# Fitting a minibinder to a YdhG-like domain

A tryptophan in a loop marks this site on the target, a YdhG-like domain-containing protein from Bacillota. The binder is an 83-residue minibinder. All structures and binding effects here are computational predictions, and none comes from experiment.

Target sequence: MEGNKQVFRSIDEYILQFSPAVQEKLNGLRKLIKESAPDAEEKISWQMPTFVFHGNLVHFAAHKKHIGFYPGASGIDAFKDKLSQYKGSKGAVQFPLDEPLPDELIKEIVRFRVAENKTEAEKKLKKKK

Starting binder: DKLEFKLEKPDYLLKIVEKKFEEVENKEDAKELRRILKKIFKRLFKVMEKVKDDEELEEYADEIKDKFIDIIMALEDSYGLED

Co-folded model of the target and the binder:
Amino acid sequence: MEGNKQVFRSIDEYILQFSPAVQEKLNGLRKLIKESAPDAEEKISWQMPTFVFHGNLVHFAAHKKHIGFYPGASGIDAFKDKLSQYKGSKGAVQFPLDEPLPDELIKEIVRFRVAENKTEAEKKLKKKK
Amino acid sequence: DKLEFKLEKPDYLLKIVEKKFEEVENKEDAKELRRILKKIFKRLFKVMEKVKDDEELEEYADEIKDKFIDIIMALEDSYGLED
């Protein structure tokens, strides 16, 4: 029984639904993530572009006036001072579409999350107290 | 009023889900909560469609959605839930 089929099968397919200007921004964000996490896999989860590296790494989605970036609570907390100018939640930040993306900050956050997931994966393999 | 009516149920469900997440102790509990989250997320998308032309309501609905995503990420990462 396949009750909850995804609307999009790939990040490419997801991005194509938007205007050319939004596509450029989304592809820019995707490129920043791939460069910072070259071993991560792309997928669609919860109808959003998703990167996976030893578990969920980041999600992102386009909204009417912003891109939602979801590096998770640890990613937001670790960079809270640099993210204070943006709206957000415990695990999310909003980047306005009418402003340039903070490229270097995004790379820093993704690299932090890569290192964090790698460390957690190593801990699980050891299983020693 | 209209803001409270349209977003009251998602906001209430978020509070319930947050409490249930604290009670998850194993992968089976996590899988059940994830199934519940999938149903809630479908409802949230219907609400988002109803408020998409009201900037203030849309922003509040986005905040609620982001908090659900926070829980989803924590749940899937903590218990290795993938399809």

Binder helix 3 lies against target Trp46 and Gln47, while helix 4 crosses target Met48, His59, His63 and Tyr70. Each candidate is made from, and compared with, the best design so far. Residues belong to the binder unless marked as the target's.

## Helices 3 and 4

Does p.Lys42Glu improve complementarity with the target?

Prediction: No, binding is about unchanged. Lys42 only grazes target Asn4, and glutamate finds no lasting partner, so the charge here seems to matter little. The starting design stays.

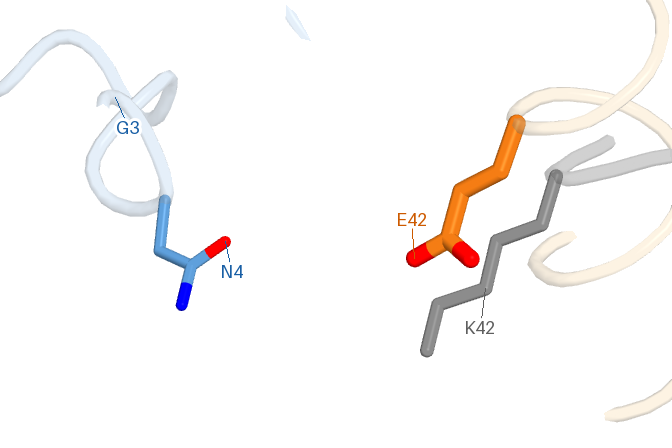
The p.Lys42Glu change, with the old side chain gray, the new one orange, and target Gly3 and Asn4 blue. Here and below, any dashes link polar atoms that lie close in one sampled model; the discussion ignores those that don't recur across predictions.

Is p.Met73Thr/p.Ser78Tyr expected to be the better binder?

Prediction: No, worse. Met73 rests against target His59, Tyr70 and Gly72, whereas the shorter threonine reaches only His59. Position 78 makes no stable contact either way, so lost packing is the likelier cause, though the pair is not separated. Neither change is kept.

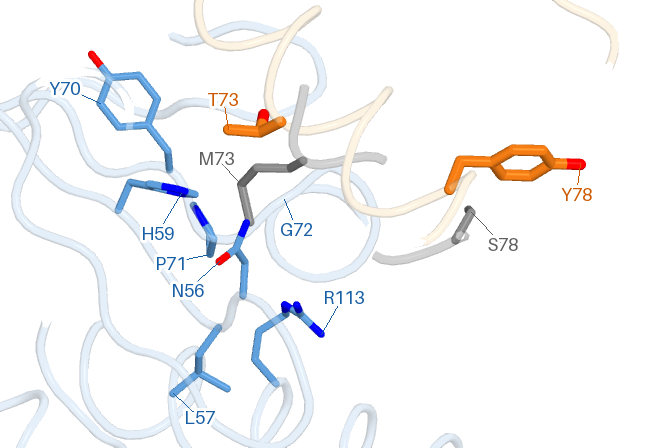
The p.Met73Thr/p.Ser78Tyr changes, with target His59, Tyr70 and Gly72.

What does p.Arg34Gln mean for binding?

Prediction: Improvement. Both side chains lie against target Trp46, so the local contact does not explain the gain. It may come from the terminal Asp83, which now meets target Ser45 and Trp46 and hydrogen-bonds to the tryptophan's backbone. Gln34 is carried forward.

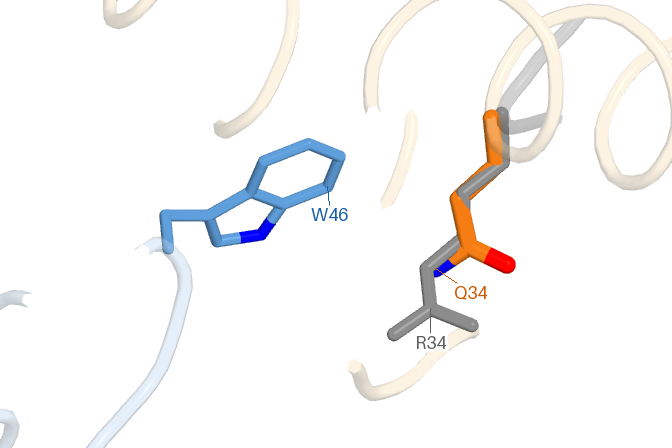
The p.Arg34Gln change beside target Trp46.

What follows from p.Phe5Ser/p.Asp70Gln for target engagement?

Prediction: Probably no change. Position 5 stays out of the interface. Gln70 retains aspartate's hydrogen bond to target Ser89 but trades bonds to the backbone of target Lys90 and Gly91 for contact with target Ala92. The binder shifts, and gains and losses may cancel. Neither change is kept.

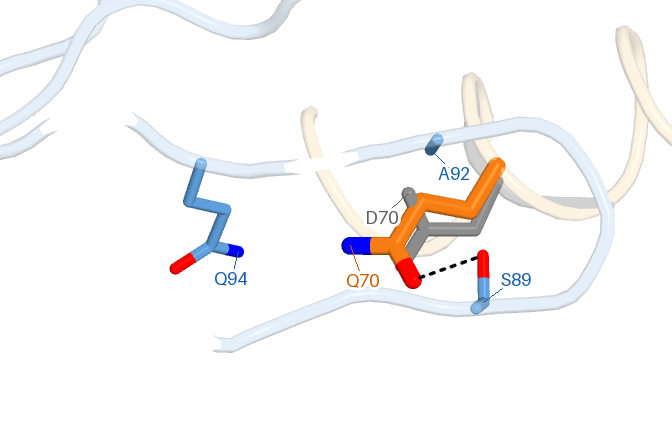
The p.Asp70Gln change near target Ser89, Ala92 and Gln94, with the old binder overlaid on the new pose.

Does p.Glu58Trp/p.Asp70Tyr improve the fit at the interface?

Prediction: No, binding worsens. Trp58 keeps contact with target Lys64 and adds target His63. Tyr70 leans on target Lys90 and Gly91 without aspartate's hydrogen bonds, and the binder moves. The added bulk may be hard to accommodate, but neither ring can be blamed alone. The pair is dropped.

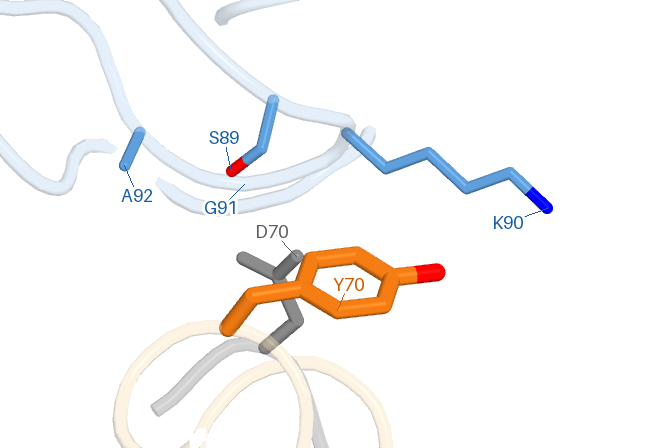
The p.Asp70Tyr change beside target Ser89, Lys90, Gly91 and Ala92.

Is p.Met73Tyr predicted to bind better?

Prediction: No, worse. Tyrosine gains hydrogen bonds to target Arg113 and the backbone of target Asn56 and Leu57, yet, like threonine, loses methionine's contact with target Tyr70. A flexible nonpolar chain may suit this surface better than a polar group that must shed water to bond. Met73 stays.

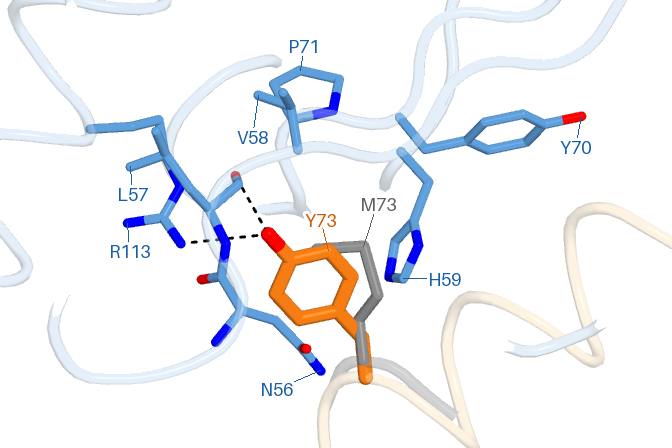
The p.Met73Tyr change among target Asn56, Leu57, His59, Tyr70 and Arg113.

## The binder's tail and the helices beside Trp46

Which word describes the binding consequence of p.Lys65Arg/p.Asp83Glu?

Prediction: Improvement. Arg65 adds a hydrogen bond to target His63, which lysine only lay against, although Asp62 lets go of that histidine. Glu83 preserves aspartate's contacts and adds a backbone hydrogen bond to target Lys43, while Glu82 forms a salt bridge with the same lysine. Either change could be responsible, and both are carried forward.

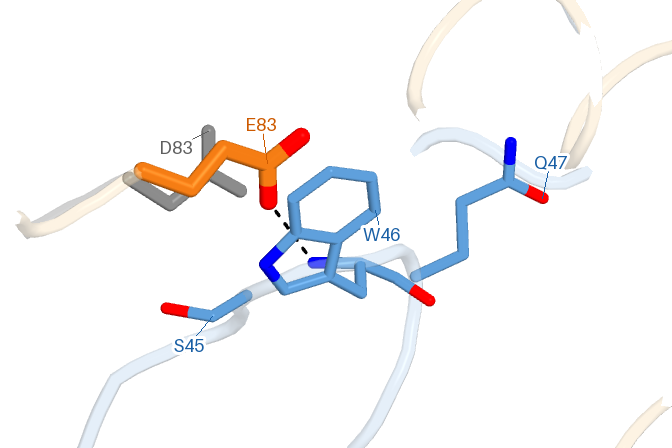
The p.Asp83Glu change beside target Ser45, Trp46 and Gln47.

How does p.Glu82Arg affect target engagement?

Prediction: Probably much weaker engagement. The salt bridge to target Lys43 disappears, and arginine settles against target Gly55, near the positive target Arg113. Exchanging attraction for repulsion plausibly explains the large drop. Glu82 stays.

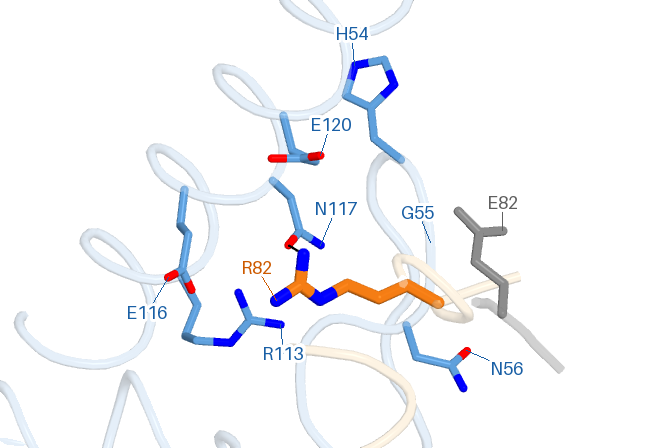
The p.Glu82Arg change near target Gly55 and Arg113, with the old binder overlaid on the new pose.

Does p.Glu58Ile/p.Asp77His make the interface more complementary?

Prediction: No, binding worsens. Ile58 loses glutamate's contact with target Lys64. His77 hydrogen-bonds to target Glu120, where aspartate only brushed target Asn56. Elsewhere, bonds from Asp66 to target Gln94 and from Glu83 to target Lys43 vanish, so the losses may outweigh the gains. Both changes are dropped.

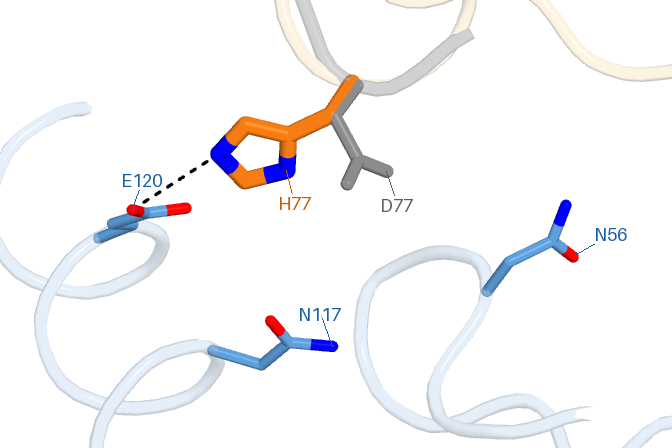
The p.Asp77His change with target Asn56, Asn117 and Glu120.

Is p.Glu76Lys expected to be the better binder?

Prediction: No, far worse. Glu76 hydrogen-bonds to target Trp46 and Asn56, whereas lysine, whose side chain cannot accept hydrogen bonds, merely rests against the asparagine. The binder shifts and Glu82 loses its salt bridge to target Lys43, probably compounding the damage. Glu76 stays.

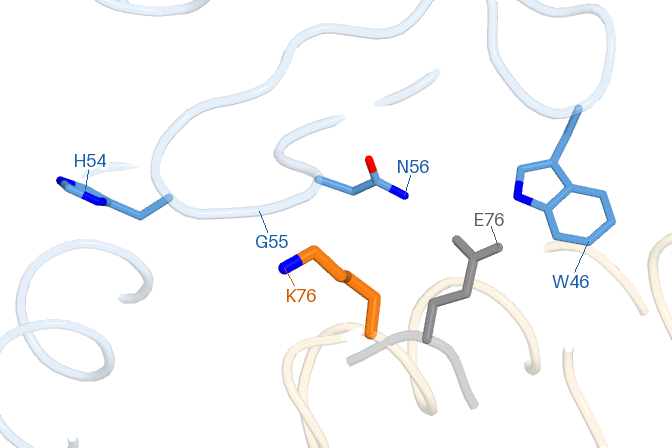
The p.Glu76Lys change near target Trp46 and Asn56.

What does p.Glu76Leu/p.Glu83Val mean for binding?

Prediction: Decline. Leu76 scarcely reaches target Trp46 and Asn56, and Val83 retains only the contact with target Ser45. Both positions lose their hydrogen bonds and the binder repositions, suggesting that nonpolar chains are poor substitutes here. Neither is kept.

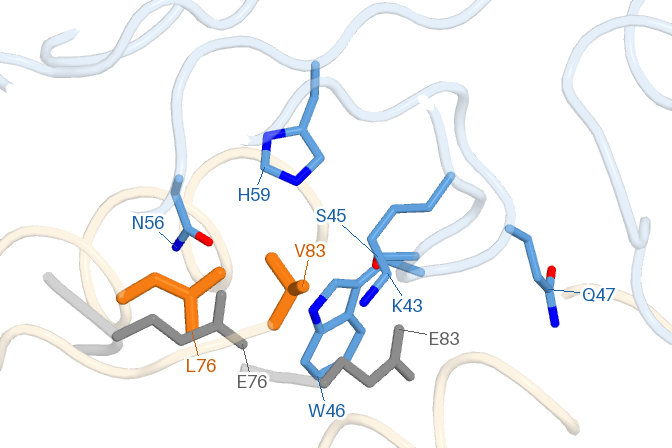
The p.Glu76Leu/p.Glu83Val changes with target Lys43, Ser45, Trp46 and Asn56.

What does p.Glu83Lys do to target engagement?

Prediction: Probably much weaker engagement. Lysine keeps the backbone hydrogen bond to target Lys43 but abandons target Ser45 and Trp46, and Glu82 loses its salt bridge. A positive side chain may be unwelcome so near the target's lysine. Glu83 stays.

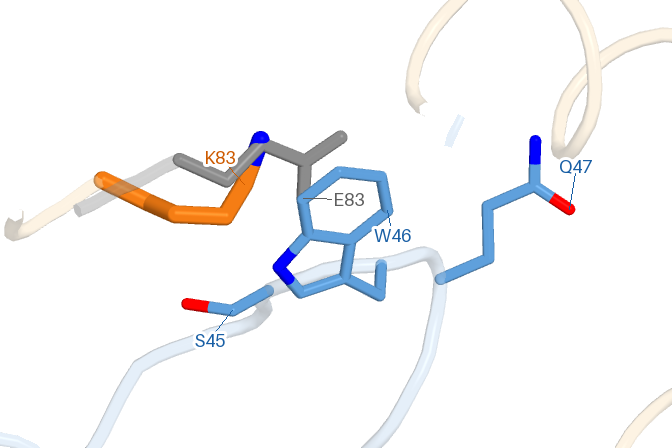
The p.Glu83Lys change with target Ser45, Trp46 and Gln47.

Does p.Leu37Ala/p.Glu82Met improve complementarity?

Prediction: No, binding worsens greatly. Leu37 sits against target Trp46, which the small alanine hardly reaches. Met82 exchanges the salt bridge to target Lys43 for contact with target Val52 and Gly55. Either loss could matter, and the pair is dropped.

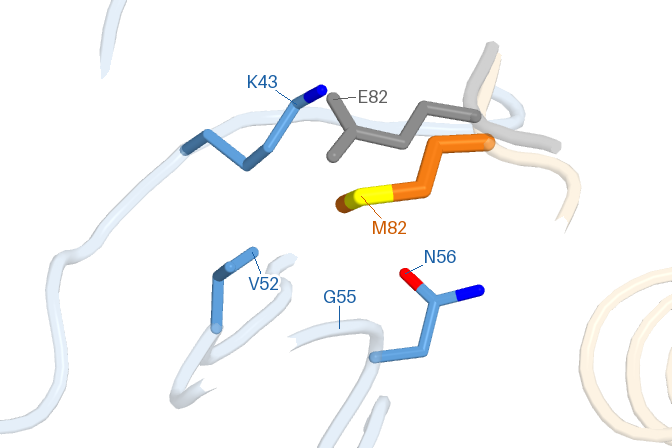
The p.Glu82Met change with target Lys43, Val52, Gly55 and Asn56.

## Along helix 4

Is p.Glu55His/p.Glu76Met predicted to bind better?

Prediction: No, worse. His55 gives up glutamate's salt bridge to target Lys65. Met76 still lies against target Trp46 but lacks the hydrogen bonds to it and to target Asn56, and the binder shifts. This fits a need for an acceptor at position 76, although His55 may share the blame. Neither change is kept.

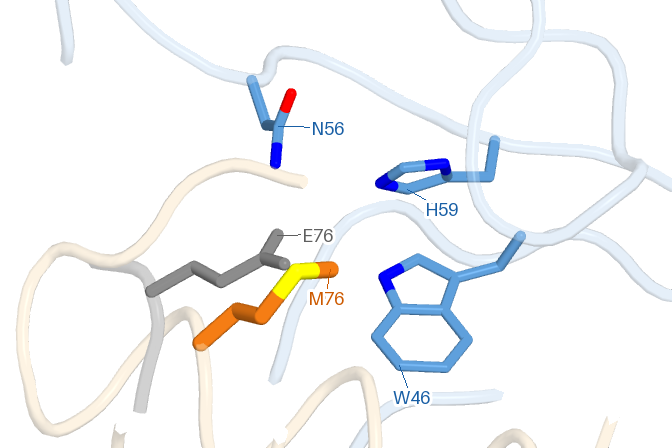
The p.Glu76Met change near target Trp46, Asn56 and His59.

Which word sums up the effect of p.Leu3Tyr/p.Asp66Glu on binding?

Prediction: Improvement. Asp66 hydrogen-bonds to target Tyr70 and Gln94, whereas the longer glutamate bonds to target His66 and Gln94 and lies against target His63. As the binder resettles, it loses some contacts with target Lys64 and Lys65, but Phe41 gains target Gln47 and Phe45 gains target Val7. Position 3 has no lasting contact before or after, making Glu66 the likelier, though unproven, cause. Both changes are carried forward.

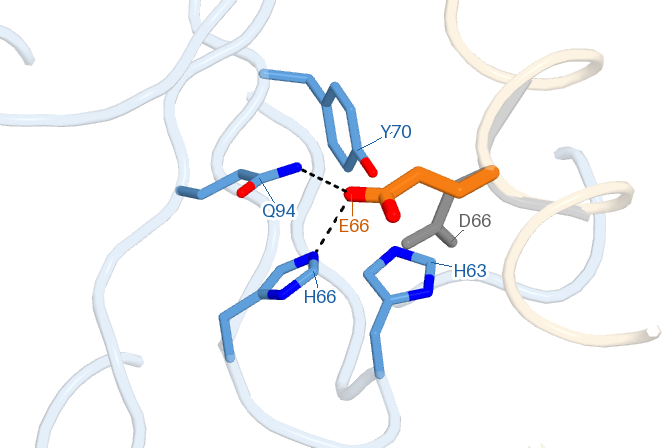
The p.Asp66Glu change among target His63, His66, Tyr70 and Gln94, with the old binder overlaid on the new pose.

What follows from p.Ile69Tyr for target engagement?

Prediction: Probably weaker engagement. Tyrosine keeps isoleucine's contacts with target Met48 and Tyr70, adds target Ala61 and His63, and hydrogen-bonds to the backbone of target Trp46. However, Phe41 loses its hold on target Gln47, so the larger ring may disturb the neighboring fit. Ile69 stays.

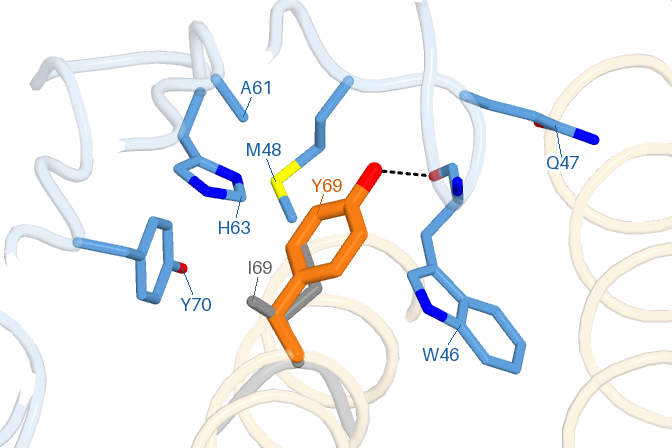
The p.Ile69Tyr change among target Trp46, Gln47, Met48, Ala61, His63 and Tyr70.

## The whole interface

The best design overall carries p.Leu3Tyr/p.Arg34Gln/p.Lys65Arg/p.Asp66Glu/p.Asp83Glu. It is predicted to bind far better than the start, and its interface is modelled with confidence.

Final binder: DKYEFKLEKPDYLLKIVEKKFEEVENKEDAKELQRILKKIFKRLFKVMEKVKDDEELEEYADEIREKFIDIIMALEDSYGLEE

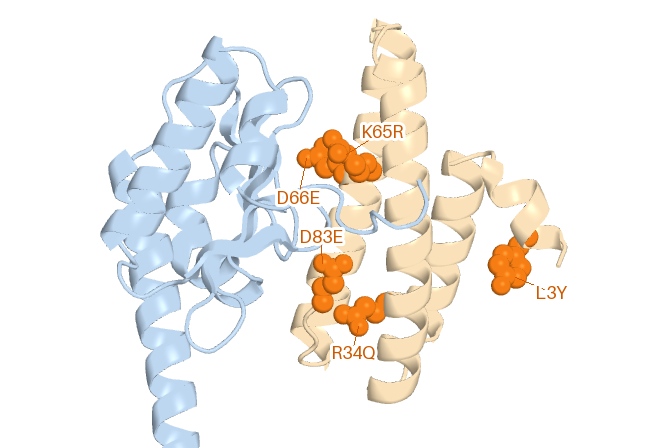
The final complex, with the target pale blue, the binder pale orange, and side chains that differ from the start as orange spheres.

The predictions favor surrounding target Trp46 with Gln34, Leu37, Lys38, Phe41 and Ile72, with Glu76 supplying a hydrogen bond. Phe41 and Phe45 extend the packing to target Gln47, and Phe45 to target Val7. Over the target's strands, the preferred side chains are the nonpolar Ile69 and Met73, beside the hydrogen-bonding Asp62 and Glu66.

They also favor an acidic tail, with Glu83 against target Ser45 and Trp46. Glu82 ends up at target Gly55 and Asn56, so its earlier salt bridge may not be its only value.

The changes to avoid, on these predictions, are positive charges at 76, 82 or 83 and tyrosine at 69 or 73, where extra hydrogen bonds do not bring better computed binding. Nonpolar replacements at 76, 82 and 83 also look unfavorable, though each is tried only alongside another change.